Design review of a minibinder for a Vibrio LysR-family transcriptional regulator

A proline near the start of a helix is the most distinctive residue of this site on a LysR-family transcriptional regulator from Vibrio. Small alanine and serine side chains surround it, with leucines, lysines and arginines nearby. Every structure and every verdict on binding here comes from computation, not experiment.

Target sequence: MAKDFYNNLDLNLLRTFLVIYQEKNLQKASTRLHVSAPALSKSLNRLRHHFDDQLFLKVPRGLSPTPFSDNLAQKIAPTFDTLNNNIKSLQEFAPSDLNGKLTIAISPFLLHAIGKDLFTEIHQQAPNVELHLVNWSKSSLEDISIGTSKLGINYDLPLSRKDIACQFITKDQFRVYVRKDHPIQDRIEFSDVQNYPIATLIAADWNLKESFAEKIIREVDITLQPNIVFRSELPSAILETISETNILFPSTGYIHIERYPNLKALSPIDTEQNLVKDILVYYPIKDKNDPTQQWLLSIITQLLEDWDK

Starting binder, 65 residues: SEKYRMKKILPDALIELKKKGYTPSQIEKVAKAFSAEIAEEDEDAEEYTFEEAIDIMENYIHFMD

In silico complex, binder last:
């Protein structure tokens, strides 16, 4: 902890630290802060003196934060986000003043799982909005770019569009869903795919050609032969089907399983990265400072980070 | 340690950077960048120890390509 010297560390200096940490490049940080490179060098020196730490080191691949910097950023970044949001609300942005159509494209895996919760929170704050939650489709990136969709929620996509930004929100631990009385009690092993058929969602741009189950199994053990018997764009069709069969349904961990008394979620046998997927929000880069955009990001982040409360 | 404005320190700091083995190109970049900054200083400009000024200029050299 830096010395408590009558709290001479100002908020502008802490903001400067966060911008350097986020950019990992002093030239980009100076541009974003609208300060000269010498001015930023002075700020870094003041930060180093205050915290008695180097904070950032030059390495062959660029700028590397120290462990102290990682810890500092983790502790103060949420506070600055809250402060920013509070100050922006004083610029007379009120969600209750929003009206018209608001469209959000969402991965089919997530839409049925979180759609009600997302509607509830948005409607409570913006009751005059006609909310459209639509499946992420092959047109969704273009819809986001031109504003037909305000933003999108999806997993990590292999894309390189310069007009769309993405923000990491949280990790999703996938689970396997089965009927309540399924022969598998509470844990599933990859070899179980030899004994039971599998149903999977179709999600455009993510798993259209190869199901999620086939991709995971090939990466773990190519000798296993998954039996995919059902694929659908409609989660309810799959959920009804598995409630009366021994079919396995691998999907998002965000399903409110308590709402399905005839189903259960099996514990994953493997916490490898193959079963953990990043959830991101995709939005037009021009909307980075748009109050409606920041409000929606806040709702989505809080909903997904506070899950299981 | 005594503190001075960057304008006062800069000539001696450039000599010290040369003594530390920085190249003429690096020293010229520091001189140009910090001279431009100094031109915008007012009566309330921040003051530095000599060692602080050297550290600031080394940050510039090491992190600005």
């Amino acid at each position: 902890m830096a010395k408590d010297f009558y709290n001479n560390l100002d908020l502008n200096l802490l903001r400067t630290f966060l911008v350097i940490y986020q950019e990992k490049n002093l030239q980009k940080a100076s541009t974003r802060l609208h300060v000269s490179a010498p001015a930023l060098s002075k700020s870094l020196n003041r930060l180093r003196h205050h915290f008695d730490d180097q904070l950032f080191l030059k390495v062959p691949r660029g700028l590397s934060p120290t462990p102290f910097s990682d810890n500092l950023a983790q502790k103060i970044a949420p506070t600055f986000d809250t402060l920013n949001n509070n100050i922006k609300s004083l610029q007379e942005f009120a969600p209750s003043d929003l009206n018209g159509k608001l469209t959000i494209a969402i991965s089919p895996f997530l839409l049925h799982a979180i759609g009600k919760d997302l509607f509830t929170e948005i409607h409570q704050q913006a009751p005059n909005v006609e909310l459209h939650l639509v499946n992420w489709s092959k047109s969704s990136l273009e819809d986001i770019s031109i504003g037909t969709s305000k933003l999108g929620i999806n997993y990590d996509l292999p894309l390189s569009r310069k007009d769309i930004a993405c923000q990491f929100i949280t990790k999703d631990q996938f689970r396997v869903y089965v009927r309540k009385d399924h022969p598998i009690q509470d844990r599933i092993e990859f070899s179980d795919v030899q004994n039971y058929p599998i149903a999977t969602l179709i999600a455009a741009d993510w798993n259209l050609k190869e199901s999620f189950a086939e991709k995971i199994i090939r990466e773990v053990d190519i000798t296993l032969q998954p039996n995919i018997v059902f694929r659908s764009e409609l989660p309810s069709a799959i959920l009804e089907t598995i409630s009366e069969t021994n079919i396995l349904f691998p999907s998002t961990g965000y399903i409110h399983i308590e709402r399905y008394p005839n189903l259960k979620a099996l514990s994953p046998i493997d916490t490898e990265q193959n079963l953990v997927k990043d959830i991101l929000v995709y939005y037009p880069i021009k909307d980075k400072n748009d109050p409606t955009q920041q409000w929606l990001l806040s709702i989505i982040t809080q909903l997904l980070e506070d899950w299981d409360k | 340690s005594e503190k001075y404005r960057m304008k006062k320190i800069l000539p001696d700091a450039l000599i010290e950077l040369k003594k530390k083995g920085y190249t003429p190109s690096q020293i010229e970049k520091v001189a140009k960048a910090f001279s431009a900054e100094i031109a915008e200083e007012d009566e309330d400009a921040e003051e530095y120890t000599f060692e602080e000024a050297i550290d600031i200029m080394e940050n510039y050299i090491h992190f600005m390509d």

In the starting model, Ala33, Phe34 and Glu37 of the binder's second helix gather around that proline, target Pro38. The binder's third helix lays Ile56, Asn59 and Tyr60 along the same target helix, while binder Phe63 and Met64 reach the surface around target Leu26. All changes are to the binder, and each candidate is compared with the parent sequence, meaning the best design up to that point.

The first candidate is p.Phe63Tyr + p.Met64Leu. Phe63 ends the third helix among target Leu26, Leu44, Leu57, Lys58 and Leu63, and Met64, in the tail, touches target Leu26, Gln27 and Ala37. The modelled interaction gets weaker, and the binder cannot be placed with confidence. A hydroxyl may be unwelcome among leucines, but the effects of the two changes cannot be separated.

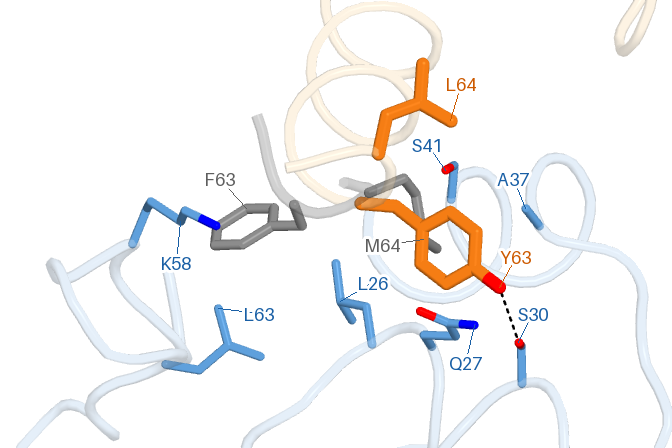
The changes p.Phe63Tyr + p.Met64Leu, with old side chains in gray, new ones in orange and target residues, including Leu26, Lys58 and Leu63, in blue. These views use one predicted model apiece and draw its polar contacts as dashes; the text goes by what most predictions agree on, which may be fewer bonds.

In p.Asp55Leu + p.Tyr60Glu, both changes fall on the third helix. Asp55 only grazes target Asn45, whereas Tyr60 lies against target Ala37 and Pro38 and hydrogen-bonds through its backbone to target Ser41. The result is a weaker modelled interaction with no reliable pose. Swapping a ring for a charge beside nonpolar residues is a plausible cause, though position 55 may contribute.

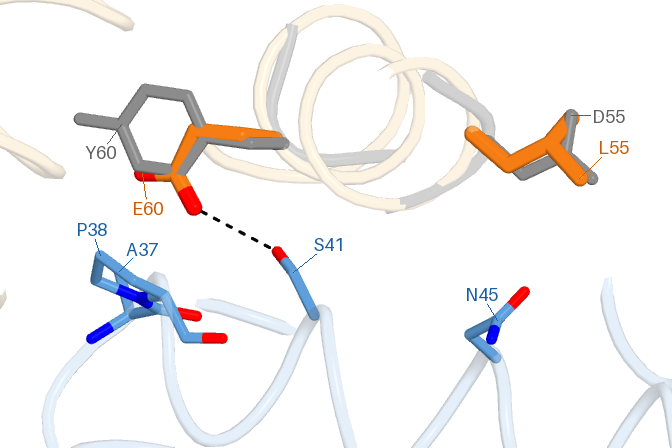
The changes p.Asp55Leu + p.Tyr60Glu beside target Ala37, Pro38, Ser41 and Asn45.

Next, p.Phe34Leu + p.Glu46Leu replaces a ring resting on target Pro38 and a loop glutamate that just reaches target Arg46. The modelled interaction gets much weaker, and no dependable arrangement of the complex emerges. Leucine may cover the proline less well than a flat ring does, although losing a negative charge near the arginine could also matter.

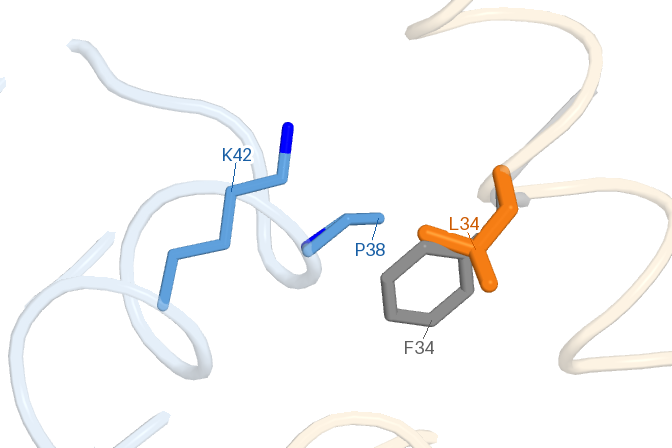
The change p.Phe34Leu, laid onto the pose of the parent sequence, with target Pro38 and Lys42.

The candidate p.Asp55Glu + p.Tyr60Phe revisits the aspartate near target Asn45 and the tyrosine on target Ala37 and Pro38. Here the modelled interaction gets stronger, and both changes enter the parent sequence. Phe60 keeps the tyrosine's packing and backbone hydrogen bond, Glu55 still only brushes target Asn45, and binder Met64 loses touch with target Leu26. The hydroxyl appears dispensable on this nonpolar patch, but the contacts do not explain the gain or assign it to either change.

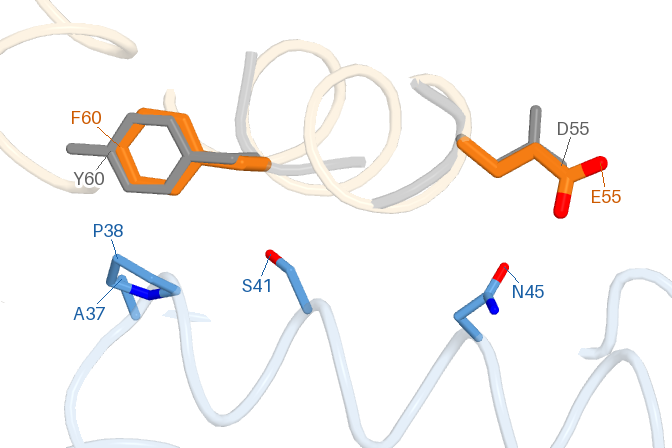
The changes p.Asp55Glu + p.Tyr60Phe beside target Ala37, Pro38, Ser41 and Asn45.

With p.Glu37Val, the second helix exchanges a glutamate that hydrogen-bonds to target Ser36 and leans on target Pro38. This weakens the modelled interaction. Valine still meets the proline, but its side chain cannot bond to the serine, which is the likely cost. A new hydrogen bond from binder Tyr48 to target Lys42 and renewed contact between binder Met64 and target Leu26 do not compensate.

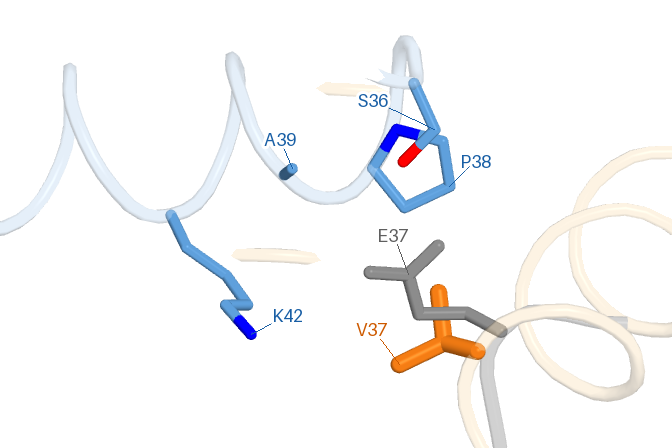
The change p.Glu37Val with target Ser36, Pro38, Ala39 and Lys42.

In the loop before the third helix, p.Tyr48Lys replaces a ring that lies against target Lys42. The modelled interaction gets weaker, and the binder's placement becomes uncertain. The new lysine probably both forfeits the ring's packing and brings like charges together.

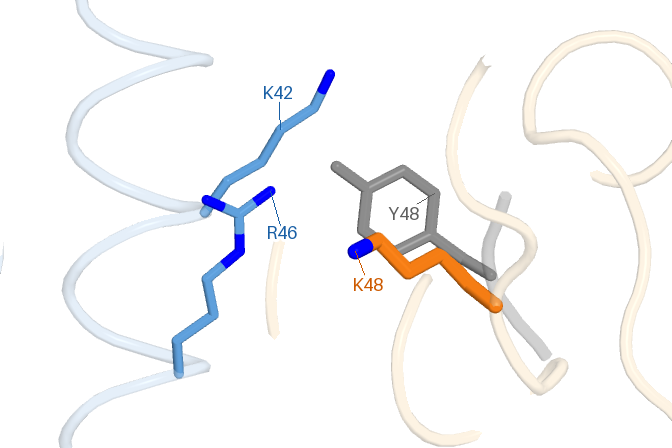
The change p.Tyr48Lys near target Lys42 and Arg46.

Back in the tail, p.Met64Phe alters a methionine that now touches target Gln27 and Ala37. The modelled interaction gets much stronger, and Phe64 joins the parent sequence. The ring keeps those contacts and adds target Leu26 and Leu40, although a salt bridge between binder Glu46 and target Arg46 is lost. A broad, rigid side chain seems to fill this largely hydrophobic spot better than a flexible one.

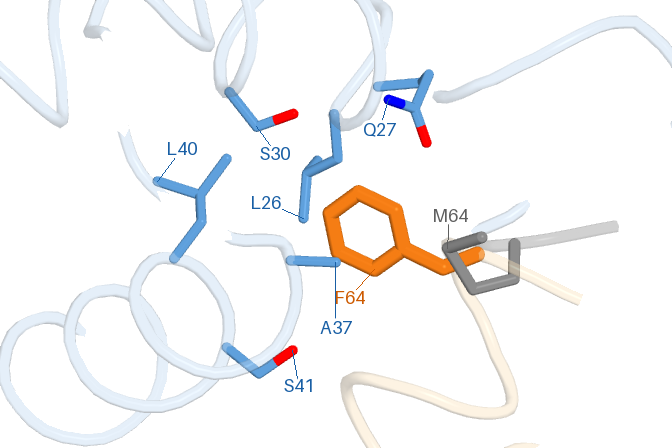
The change p.Met64Phe among target Leu26, Gln27, Ala37 and Leu40.

The candidate p.Phe64His puts a different ring where phenylalanine meets target Leu26, Gln27, Ala37 and Leu40. A much weaker modelled interaction follows. Histidine reaches only target Ala37, while binder Asn59 loses target Leu44 and binder Phe63 loses target Leu57. Being aromatic is apparently not enough when the ring is smaller and more polar.

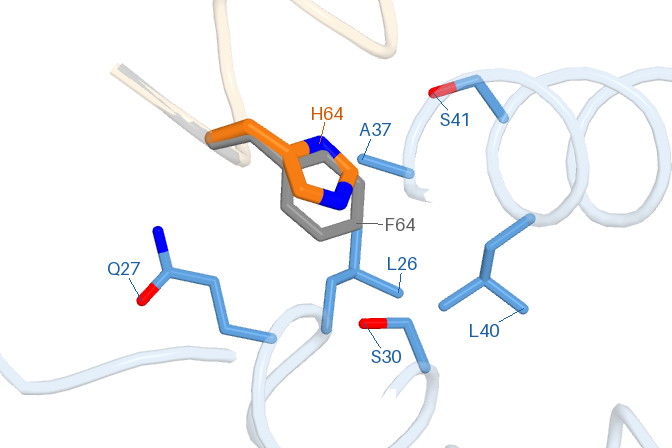
The change p.Phe64His among target Leu26, Gln27, Ala37 and Leu40.

In p.Glu46Phe + p.Phe64Leu, the same tail phenylalanine is replaced along with the loop glutamate that skims target Arg46. The modelled interaction gets much weaker, leaving no trustworthy pose to inspect. Leucine may lack the reach of the ring at position 64, but the loop change could share the responsibility.

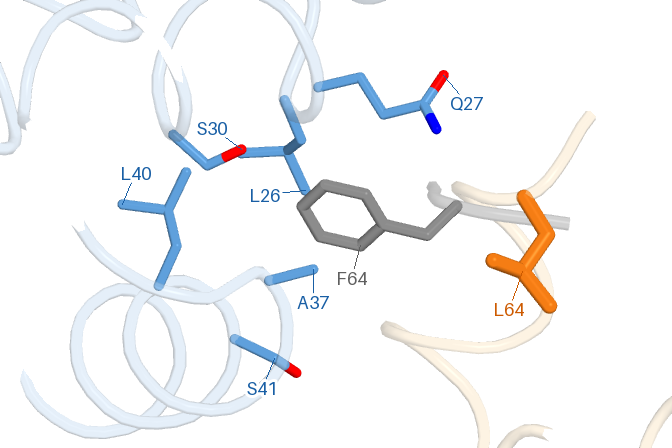
The change p.Phe64Leu among target Leu26, Gln27, Ala37 and Leu40.

The change p.Phe34Tyr adds a hydroxyl to the second-helix ring on target Pro38. The modelled interaction weakens sharply. Tyrosine still touches the proline, but binder Asn59 loses its packing against target Ser41 and Leu44 and its hydrogen bond to that serine's backbone, while binder Ile56 gains a backbone hydrogen bond to the serine. Making room for the hydroxyl may shift how the third helix sits.

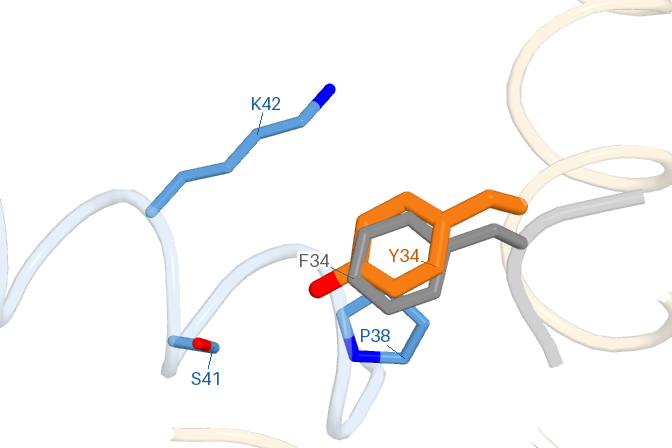
The change p.Phe34Tyr with target Pro38, Ser41 and Lys42.

On the third helix, p.Phe50Leu changes a residue with no consistent target contact. The modelled interaction is essentially unchanged, and the parent sequence keeps Phe50. Leucine makes no lasting contact either, which probably explains the tolerance.

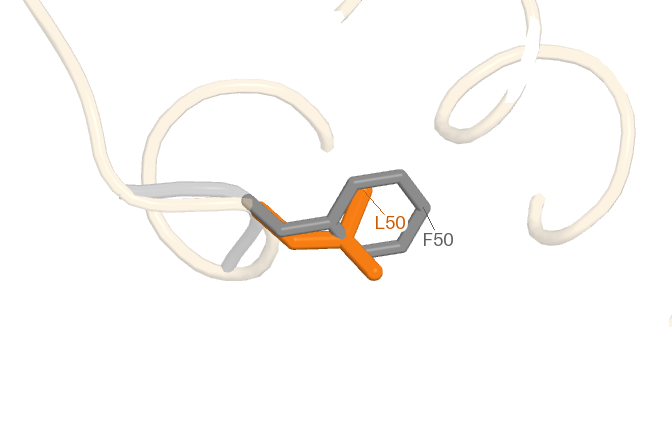
The change p.Phe50Leu, with no target residue close enough to be drawn.

The candidate p.Ala33Leu enlarges a second-helix side chain that sits against target Pro38. The modelled interaction gets weaker. Leucine hardly meets the proline, and the contacts of binder Ile56 and Asn59 rearrange as they do with p.Phe34Tyr, while binder His62 picks up target Lys58. The extra bulk seems to unseat the binder instead of adding useful surface.

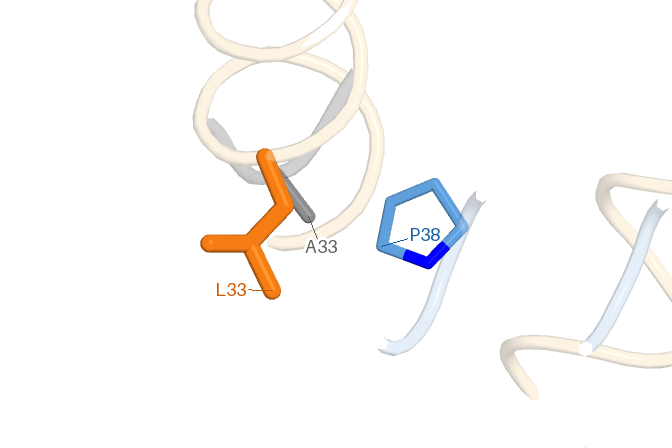
The change p.Ala33Leu beside target Pro38.

With p.Phe60Leu, a branched side chain replaces the ring on target Ala37 and Pro38. The modelled interaction becomes much weaker. Leucine retains these contacts and the backbone hydrogen bond to target Ser41, but binder Glu37 loses target Ser36 and Pro38, and binder Glu55 loses a hydrogen bond to target His49. The ring may therefore help hold neighbouring parts of the interface in position.

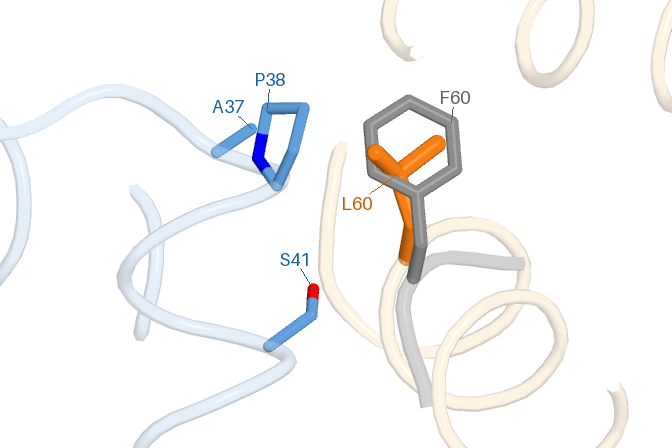
The change p.Phe60Leu with target Ala37, Pro38 and Ser41.

At the same position, p.Phe60Asn puts an amide in place of the ring covering target Ala37 and Pro38. Again the modelled interaction gets much weaker. Asparagine adds hydrogen bonds to target Ser41 and the backbone of target Ala37, but the packing is gone. Polar bonds, which must compete with water, appear to be a poor exchange for covering this patch.

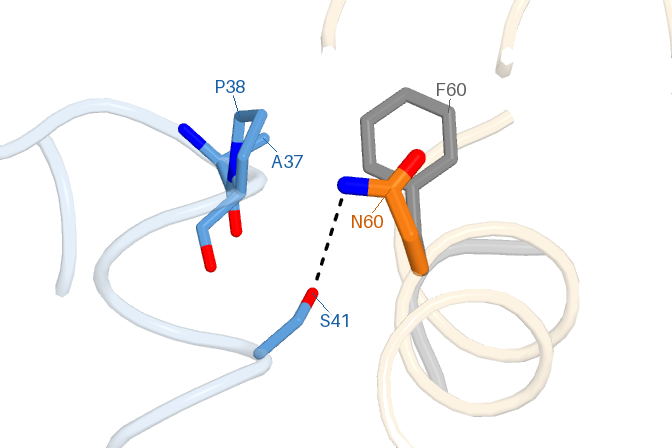
The change p.Phe60Asn with target Ala37, Pro38 and Ser41.

Next door, p.Asn59Ile replaces an asparagine that touches target Ser41 and Leu44 and hydrogen-bonds to that serine's backbone and to target Arg48. The modelled interaction gets stronger, and Ile59 is carried into the parent sequence. Isoleucine nestles against target Ser41, Leu44, Asn45 and Arg48. This broader packing seems to outweigh the loss of the amide's bonds, even though binder Phe60 also gives up its backbone bond to target Ser41 and binder Phe63 its contact with target Leu44.

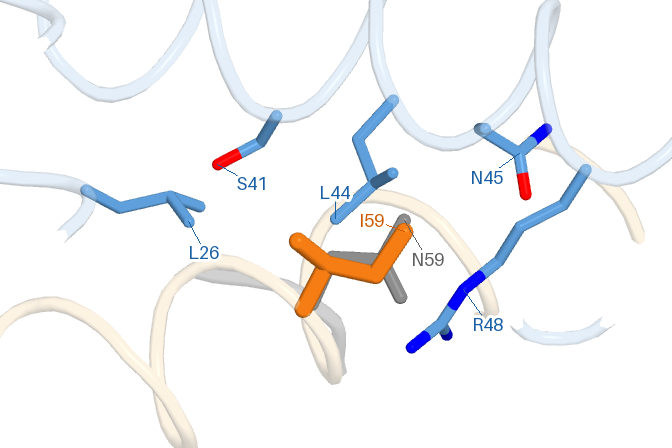
The change p.Asn59Ile among target Ser41, Leu44, Asn45 and Arg48.

The candidate p.Phe64Val exchanges the tail ring, which now contacts target Leu26, Gln27, Ser30, Ala37 and Leu40. The modelled interaction comes out weaker. Valine touches only target Ala37, and the return of the salt bridge between binder Glu46 and target Arg46 does not make up the difference. Taken with the histidine result, this suggests that position 64 needs both size and hydrophobicity.

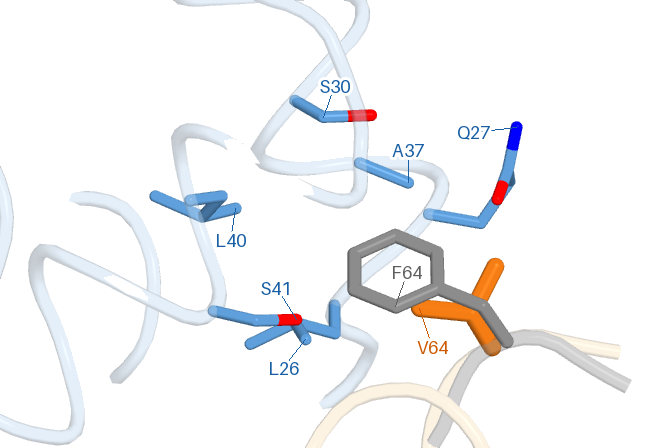
The change p.Phe64Val among target Leu26, Gln27, Ser30, Ala37 and Leu40.

In p.Ile59Glu + p.Phe60Leu, the isoleucine against target Ser41, Leu44, Asn45 and Arg48 changes together with the ring on target Ala37 and Pro38. The modelled interaction gets much weaker. Glu59 forms a salt bridge with target Arg48 and touches target Leu26 and Leu44, while Leu60 keeps the ring's partners. Polar contacts appear elsewhere, and binder Phe64 loses target Ser30. Since p.Phe60Leu alone is very costly in an earlier parent sequence, it may account for the result, leaving the glutamate's own effect unknown.

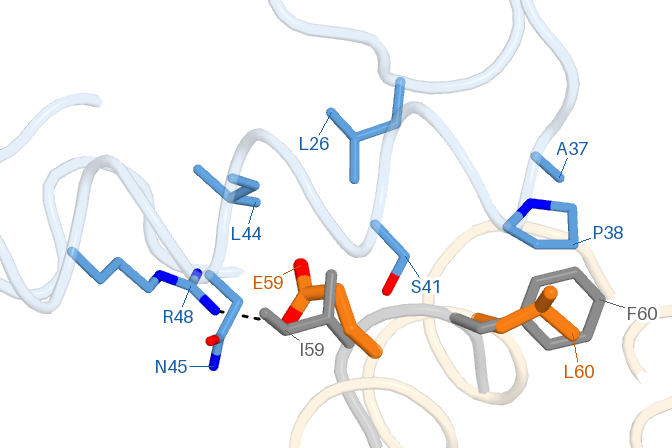
The changes p.Ile59Glu + p.Phe60Leu with target Leu26, Ala37, Pro38, Leu44 and Arg48.

The best design overall carries p.Asp55Glu + p.Asn59Ile + p.Tyr60Phe + p.Met64Phe. Its modelled interaction is much stronger than that of the starting binder, and its interface is predicted with confidence.

Final sequence: SEKYRMKKILPDALIELKKKGYTPSQIEKVAKAFSAEIAEEDEDAEEYTFEEAIEIMEIFIHFFD

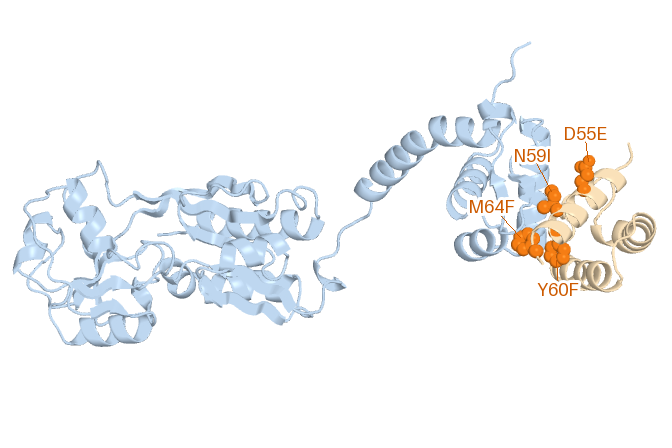
The whole final complex, with the target in pale blue, the binder in pale orange and the side chains that differ from the start as orange spheres.

The predictions favor a binder that covers both the target's proline and its leucine-rich surface with closely fitting nonpolar side chains. The clearest preference is for phenylalanine at binder position 64, where it reaches target Leu26 and Leu40 and outperforms methionine, histidine and valine. Binder position 60 favors an aromatic ring over target Ala37 and Pro38, and position 59 does better with isoleucine than with asparagine. Binder Phe63 covers target Leu26, Leu57, Lys58 and Leu63, though its role is never tested alone.

Around target Pro38, the models favor a small Ala33 and an unsubstituted Phe34 on the binder, with Glu37 hydrogen-bonding to target Ser36. Binder Tyr48 is worth keeping against target Lys42. Binder Ile56 lies on target Ser41, Lys42 and Asn45 but is never varied, and binder Glu55 bonds to target His49 with no separately demonstrated benefit. The predictions argue against extra bulk at binder positions 33 and 34, smaller or polar replacements for the rings at 60 and 64, a positive charge facing target Lys42, and giving up nonpolar packing merely to gain hydrogen bonds.